Nanobody binding to ribosomal protein uL14

The binder covers a patch of strands and neighbouring loops on large ribosomal subunit protein uL14 from Fusobacterium nucleatum, a surface that mixes aliphatic, basic and polar side chains. It is a nanobody of 121 residues.

Target sequence: MVQQQTILNVADNSGAKKLMVIRVLGGSRKRFGKIGDIVVASVKEAIPGGNVKKGDIVKAVIVRTRKETRRDDGSYIKFDDNAGVVINNNNEPRATRIFGPVARELRARNFMKILSLAIEVI

Starting binder: QVQLVETGGGLVQPGGSLRLSCTASGFTSSIAEDHWVRQAPGKGLEWLSSIFTKGSGPSYADSVKGRFTISRDNAKNTLYLQMNSLQPDDTAVYFCAREDYSPYDPDKEYWGQGTQVTVSS

The two are predicted to dock like this:
Amino acid sequence: MVQQQTILNVADNSGAKKLMVIRVLGGSRKRFGKIGDIVVASVKEAIPGGNVKKGDIVKAVIVRTRKETRRDDGSYIKFDDNAGVVINNNNEPRATRIFGPVARELRARNFMKILSLAIEVI
Amino acid sequence: QVQLVETGGGLVQPGGSLRLSCTASGFTSSIAEDHWVRQAPGKGLEWLSSIFTKGSGPSYADSVKGRFTISRDNAKNTLYLQMNSLQPDDTAVYFCAREDYSPYDPDKEYWGQGTQVTVSS
């Protein structure tokens, strides 16, 4: 489960490399984030000289989780990491490229631009 | 005892400028997001801009991008909105709001009482 202090790999070319979750958004008492949830996070690693710097606070959408996500057909999906894509306040990716696979559950949450930029949707 | 207080509203002619201020007191968290939001007569709330109290730079709604600039003075715990090239449809009550990202208190948001901005000849 993604929660406070979870480290997310950044799955985009925004310049951030690692994020630490401060808060999972989406209502009162929400502690655990799943694919498609938005988090507020601090940048723990960033490329030198980029537009995003270590220590910055950003919003990101969870695009991969290590914990299983159950699907309506009774199957499940899990990934080898927890990953996020940095977004603006309009819920659009700041970046132009998405790295690695993303979960198709993002469609239900209206993250269609992220899905279109990803090479693989599973 | 938590308070946000807006100042700097008033009457201005079209094309003019105003700077709004919002002073925060009583907050204990160092990680929050401050917002400017307006409500024109007879309309709903319109989000304008936001900035984190720590870290990355501001976000703007398309309707104000290029004309409005949000900033903070962290030493004074004061949020600013510089509004340039004001037009009559910018007439509204302007509110500051704070989303507090305290780790154990989700959904804490705070609002000021608003300041009136009127743009007319």
């Amino acid at each position: 489960m993604v929660q406070q202090q979870t480290i997310l790999n950044v799955a985009d070319n925004s310049g951030a490399k690692k994020l630490m979750v401060i808060r999972v958004l989406g209502g009162s008492r929400k502690r655990f984030g799943k694919i498609g949830d938005i988090v507020v996070a601090s940048v723990k690693e960033a490329i030198p000289g980029g537009n995003v710097k270590k220590g910055d606070i950003v919003k990101a959408v969870i695009v991969r989780t290590r914990k299983e996500t159950r699907r309506d057909d009774g199957s499940y999906i899990k990934f080898d990491d927890n990953a996020g894509v940095v977004i603006n306040n309009n819920n659009e990716p700041r970046a132009t490229r998405i790295f690695g696979p993303v979960a198709r559950e993002l469609r239900a949450r209206n993250f269609m631009k992220i899905l279109s930029l990803a090479i693989e949707v599973i | 005892q938590v308070q946000l207080v807006e100042t700097g509203g008033g009457l201005v002619q079209p094309g003019g400028s105003l700077r709004l201020s919002c002073t925060a007191s009583g907050f204990t968290s160092s990680i929050a997001e401050d917002h400017w939001v307006r409500q024109a007569p007879g309309k709903g709330l319109e989000w304008l801009s936001s900035i984190f109290t720590k870290g990355s730079g501001p976000s703007y709604a398309d309707s104000v991008k290029g004309r409005f600039t949000i900033s903070r003075d962290n030493a004074k715990n004061t949020l600013y909105l510089q509004m340039n090239s004001l037009q009559p449809d910018d007439t509204a009550v302007y509110f500051c709001a704070r989303e507090d990202y305290s780790p154990y208190d989700p959904d804490k948001e705070y609002w000021g009482q608003g300041t009136q901005v009127t743009v007319s000849s």

All structures and binding effects here are predicted by computation, and none is measured in a laboratory. Numbering runs sequentially along each chain and follows no antibody scheme. Each variant is made from and compared with the baseline, the best design so far. Edits always refer to the binder.

1. P106D and D107P change CDR3 residues that graze target R23, with P106 also near target S28 and D107 near target G27. The variant shows a predicted loss in affinity and is dropped. Its pose is too uncertain to explain the loss or assign it to either edit.

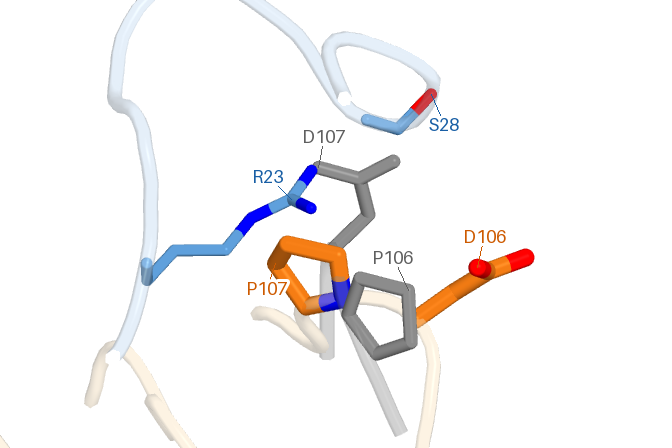
D107P and P106D near target R23 and S28, with the old binder laid onto the new pose, old side chains gray, new ones orange and target residues blue. Throughout, dashed lines are the polar contacts of just the one model drawn; the discussion ignores those that don't recur across predictions.

2. T28I changes a CDR1 residue with no stable target contact, and P106D replaces the proline grazing target R23 and S28. The pair leaves predicted binding about unchanged, and the baseline stays. Neither new side chain can be placed reliably.

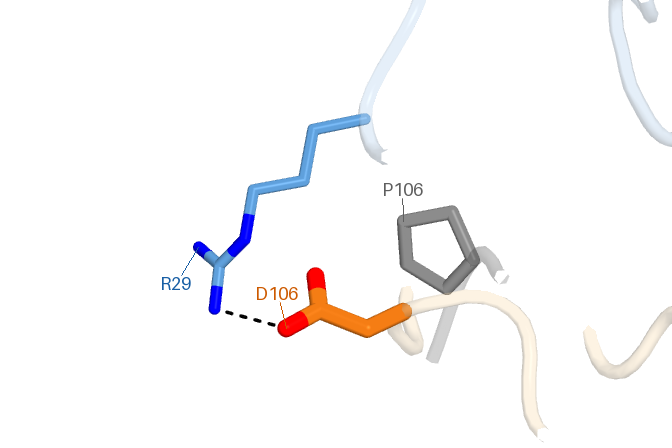
P106D near target R29, with the old binder laid onto the new pose.

3. G55M replaces a CDR2 glycine that brushes target D56 and I57, and S102T alters a CDR3 residue whose backbone hydrogen-bonds to target R23. Relative to the baseline, the edits slightly weaken the modelled association and are dropped. No dependable pose is available to show why.

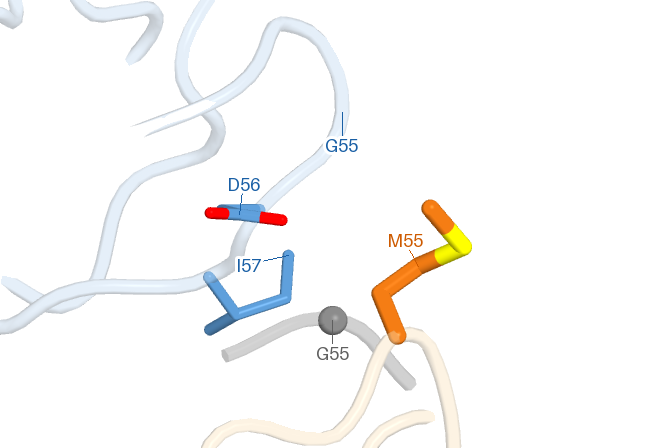
G55M beside target G55, D56 and I57.

4. K54R and G57L both fall in CDR2, where K54 lightly touches target G55 and I57, and G57 has no steady partner. With these edits, predicted affinity climbs sharply, and both enter the baseline. Binder R54 hydrogen-bonds to the backbone of target G55 and lies against target I57, pairing with it backbone to backbone. Binder L57 rests on target N51, V52 and R94, and its backbone bonds to R94. Binder F52 also reaches target V40. Fuller packing probably helps, though this variant cannot separate the edits.

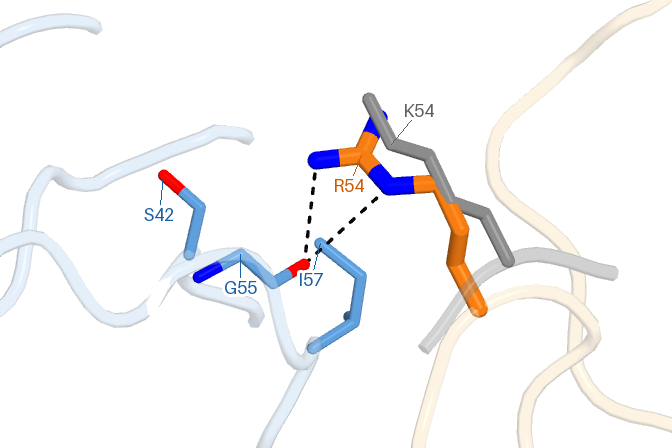
K54R beside target S42, G55 and I57.

5. D34L changes a CDR1 residue without lasting target contact, and D105E lengthens a CDR3 residue that skims target R23. The result is a computed gain in affinity, and both edits carry forward. The backbone of binder E105 hydrogen-bonds to target R23, while L34 still has no steady partner. The gain could come from that bond or from an effect of leucine within the binder.

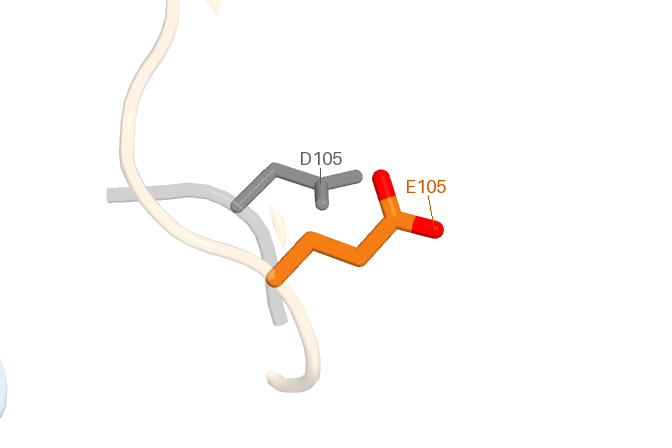
D105E, with no target residue near enough to draw.

6. L57E replaces the leucine lying against target V52 and R94, and P106D replaces the proline grazing target R23. Together they greatly weaken predicted binding and are dropped. Binder E57 forms a salt bridge with target R94 but loses target V52, and the backbone bonds from binder positions 57 and 58 to R94 disappear. Binder D106 hydrogen-bonds to target S28 and the R29 backbone. The new polar contacts apparently cannot make up for the disturbed fit of CDR2.

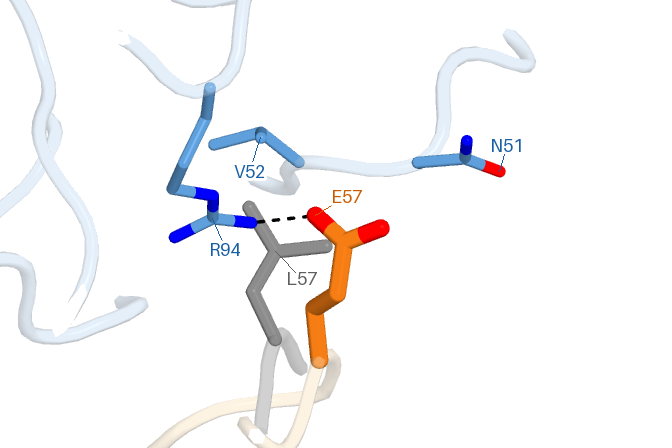
L57E beside target N51, V52 and R94.

7. R54K and E105D restore starting residues, where R54 engages target G55 and I57 and the E105 backbone bonds to target R23. Relative to the baseline, they hardly alter the predicted association, and R54 and E105 stay. Binder K54 keeps only the backbone pairing with target I57, and D105 just brushes target R23. This suggests that the earlier gains owe more to L57 and L34, although neither is isolated here.

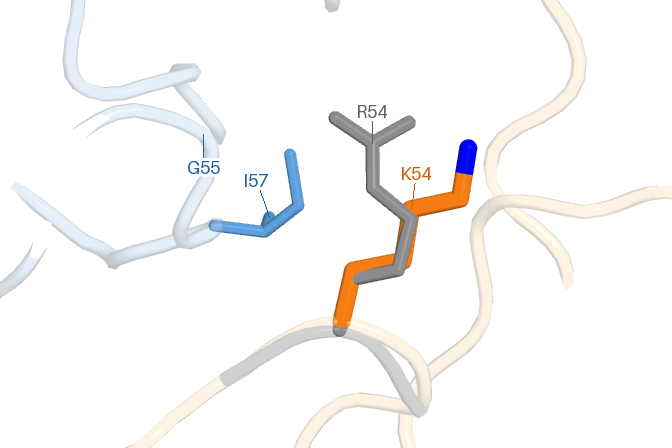
R54K beside target G55 and I57.

8. L57G alone removes the CDR2 side chain that sits on target V52 and R94. With this edit, predicted affinity falls steeply, so leucine stays. The glycine scarcely reaches target R94. Binder F52 loses target V40, binder P58 loses its bond to target R94, and binder S59 loses its bond to target N89. Added CDR3 contacts do not compensate. Leucine probably both covers nonpolar surface and holds the surrounding loop in place.

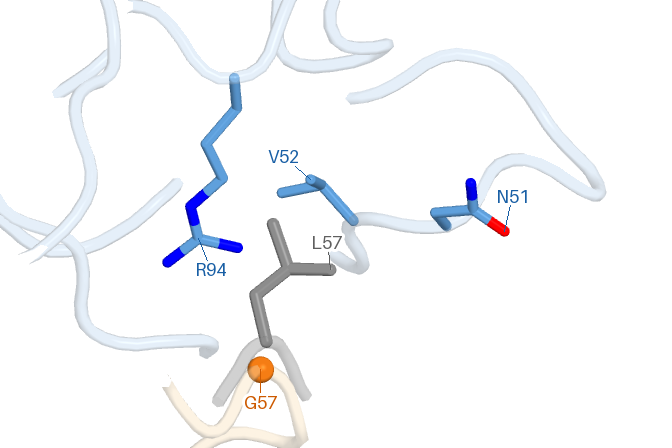
L57G beside target N51, V52 and R94.

9. I31Y enlarges a CDR1 residue resting on target I22 and I57, and S56T alters a CDR2 residue hydrogen-bonded to target D56. The variant shows essentially no change in predicted affinity and is not kept. Both new residues retain those contacts. Binder T56 adds a bond to the backbone of target N51, perhaps offset by the loss of backbone bonds from binder S102 and E105 to target R23.

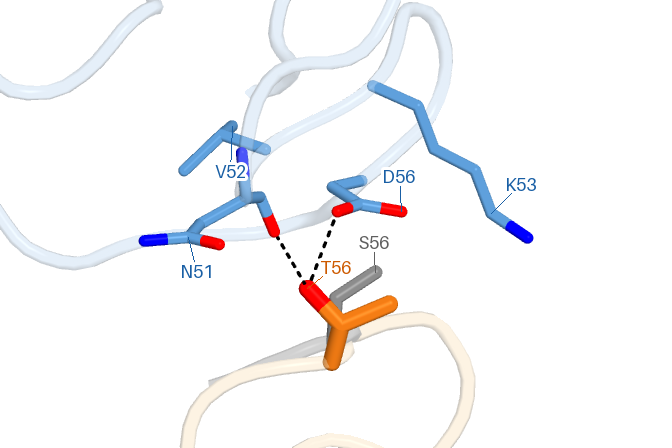
S56T beside target N51, V52, K53 and D56.

10. P106D alone replaces the CDR3 proline at the edge of target R23. It leaves modelled binding about unchanged, and proline stays. Binder D106 lies against target S28 and hydrogen-bonds to it and to the target R29 backbone, while binder E105 loses its bond to target R23. This neutral result points to L57E as the likely cause of the loss in variant 6.

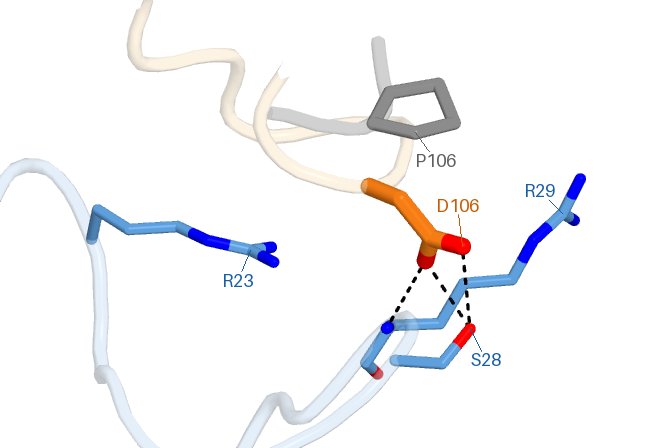
P106D beside target R23, S28 and R29.

11. L57D replaces the leucine on target V52 and R94, and S59H replaces a CDR2 serine that hydrogen-bonds to target R94 and the N89 backbone. Relative to the baseline, the pair greatly weakens the computed association and is dropped. Binder D57 forms a salt bridge with target R94 but leaves V52, and binder H59 lies against target N88 and N89 without the serine's bonds. Charge again seems a poor substitute for leucine, though histidine may share the cost.

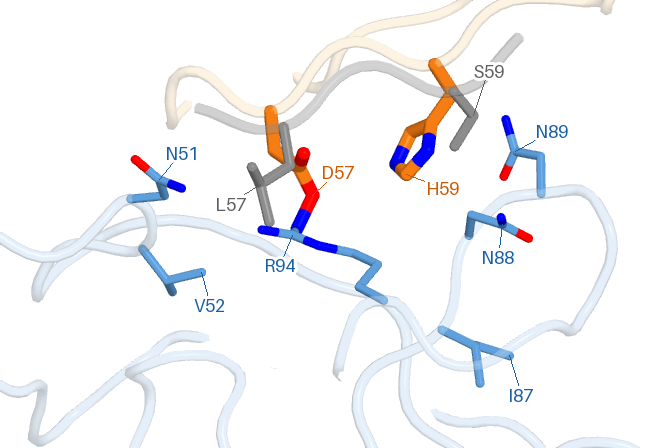
S59H and L57D among target N51, V52, I87, N88, N89 and R94.

12. D107I replaces a CDR3 aspartate that, in this baseline, forms a salt bridge with target R23. With this edit, predicted affinity climbs, and I107 joins the baseline. The isoleucine packs against the same arginine. An exposed salt bridge often contributes little because water competes for both charges, so nonpolar contact with the long arginine side chain may be worth more here.

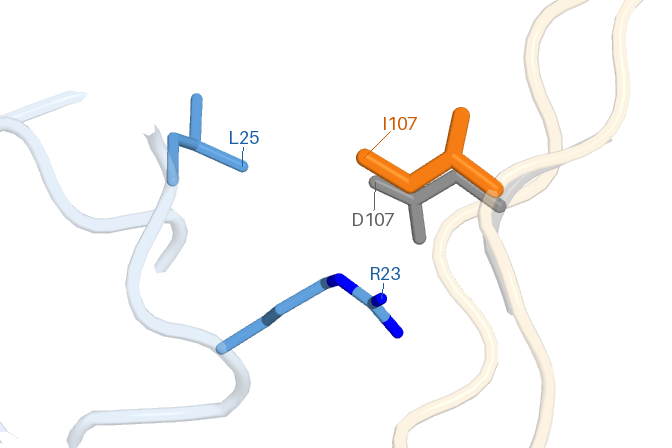
D107I beside target R23 and L25.

13. I31Y and S56T return on the updated baseline, where I31 touches target I22 and S56 hydrogen-bonds to target D56. The variant shows no clear change in computed affinity and is not kept. Binder Y31 covers target I22 and I57, binder T56 bonds to target N51 and D56, and binder P103 and Y104 reach target Q4. The substitutions appear tolerated, but the extra contacts bring no evident benefit.

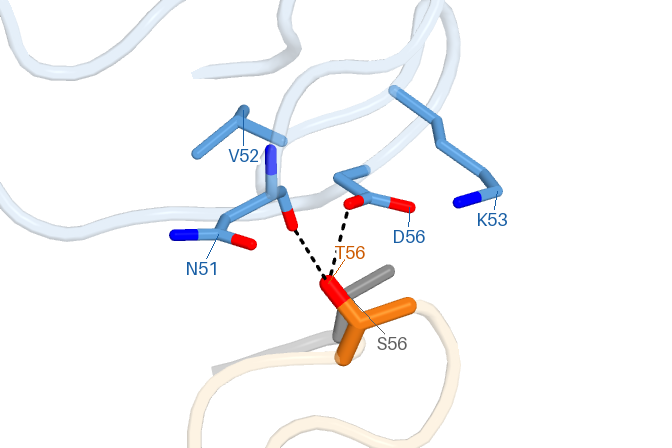
S56T with target N51, V52, K53 and D56.

14. S59H replaces the serine bonded to target N89 and R94, and P103I replaces a CDR3 proline that skims target Q4, I22 and R23. The edits greatly weaken predicted binding and are dropped. Binder H59 touches target N88 and still bonds to R94 but loses N89, while binder I103 rests on target Q4 and I22. Binder F52 and R54 also lose contacts. Both H59 variants lack the bond to the target N89 backbone, hinting that the small serine fits better, but neither isolates the edit.

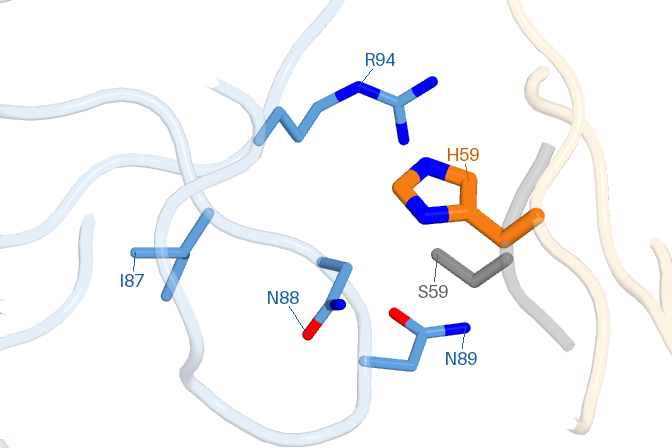
S59H beside target I87, N88, N89 and R94.

15. T53V changes a CDR2 residue with no persistent target contact, and S102D changes the serine whose backbone bonds to target R23. Relative to the baseline, they strengthen the predicted association, and both carry forward. Binder V53 gains no steady contact, D102 keeps the backbone bond, and Y104 now packs against and hydrogen-bonds to target Q4. The edited residues' contacts do not explain the gain, which may reflect loop shape or attraction to the basic surface nearby.

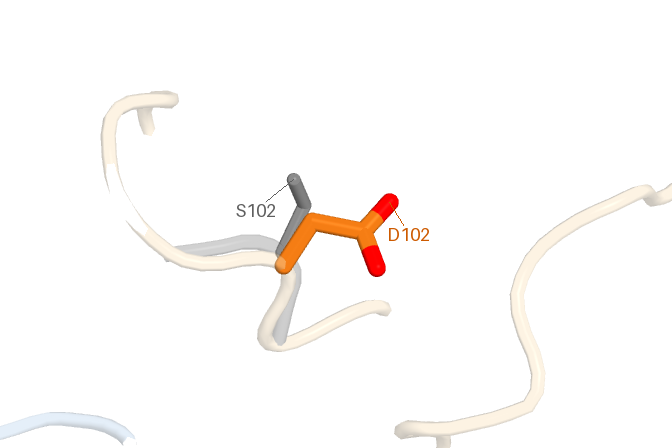
S102D, with no target residue near enough to draw.

16. Y101Q removes a CDR3 ring lying across target R23, L25 and V40, and E105T alters a residue backbone-bonded to target R23. The variant shows a predicted loss in affinity and is dropped. Both new residues bond through their backbones to target R23, but the ring's packing is gone. That is the likeliest cause, although binder D62 also comes close to the like-charged target E92.

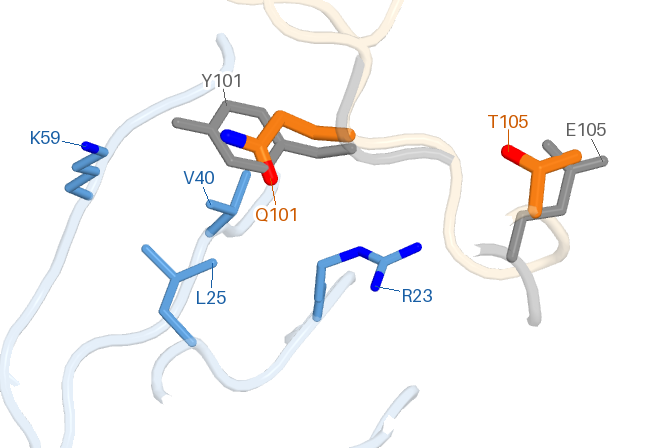
Y101Q and E105T with target R23, L25, V40 and K59.

17. I31V shortens the residue on target I22 and I57, and G55N replaces the binder glycine brushing target D56 and I57. With these edits, predicted affinity drops sharply, and the baseline stays. Binder V31 keeps only target I22, and binder N55 takes over from R54 in backbone pairing with target I57. Bonds from binder S56 to target D56 and from binder Y60 to target N90 are lost. A rearranged CDR2 turn, reduced CDR1 packing or both could be responsible.

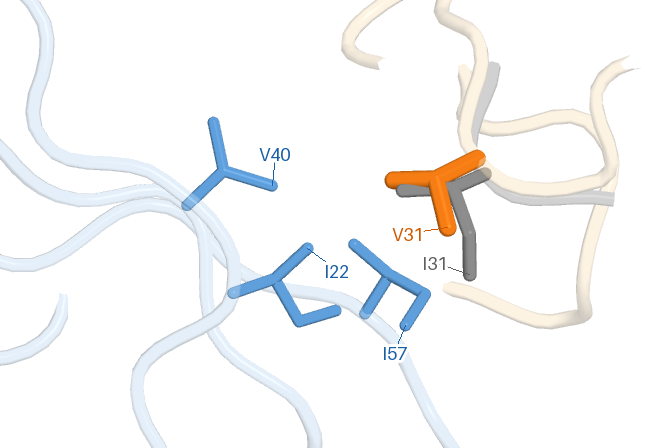
I31V beside target I22, V40 and I57.

The best design is variant 15, which carries D34L, T53V, K54R, G57L, S102D, D105E and D107I. It is predicted to bind far better than the start, and its interface is modelled with confidence.

Final binder: QVQLVETGGGLVQPGGSLRLSCTASGFTSSIAELHWVRQAPGKGLEWLSSIFVRGSLPSYADSVKGRFTISRDNAKNTLYLQMNSLQPDDTAVYFCAREDYDPYEPIKEYWGQGTQVTVSS

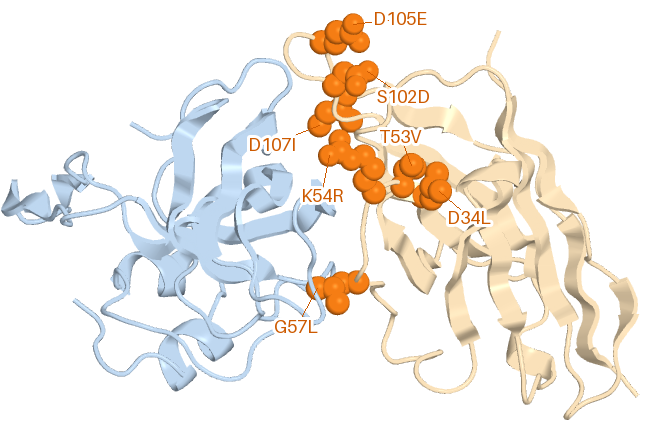
The final complex, with the target pale blue, the binder pale orange and side chains that differ from the start as orange spheres.

The predictions favor a binder that seats CDR2 closely on the target. The clearest preference is for leucine at binder position 57, against target N51, V52 and R94. Around it, binder F52 covers target V40 and I57 to K59, position 54 pairs with the target I57 backbone as either arginine or lysine, and the small S59 hydrogen-bonds to target N89 and R94. Binder E33 forms a salt bridge with target K59, though neither E33 nor F52 is tested by an edit.

In CDR3, the predictions favor isoleucine over aspartate at 107, against target R23, and probably an aromatic ring at 101, over target R23, L25 and V40. Binder L34 with E105, and V53 with D102, are supported only as pairs. The predictions argue against glycine or an acid at binder position 57 and, less certainly because they come with other edits, against H59, Q101, P107 and V31 with N55. On this surface, they favor keeping nonpolar packing over trading it for a salt bridge.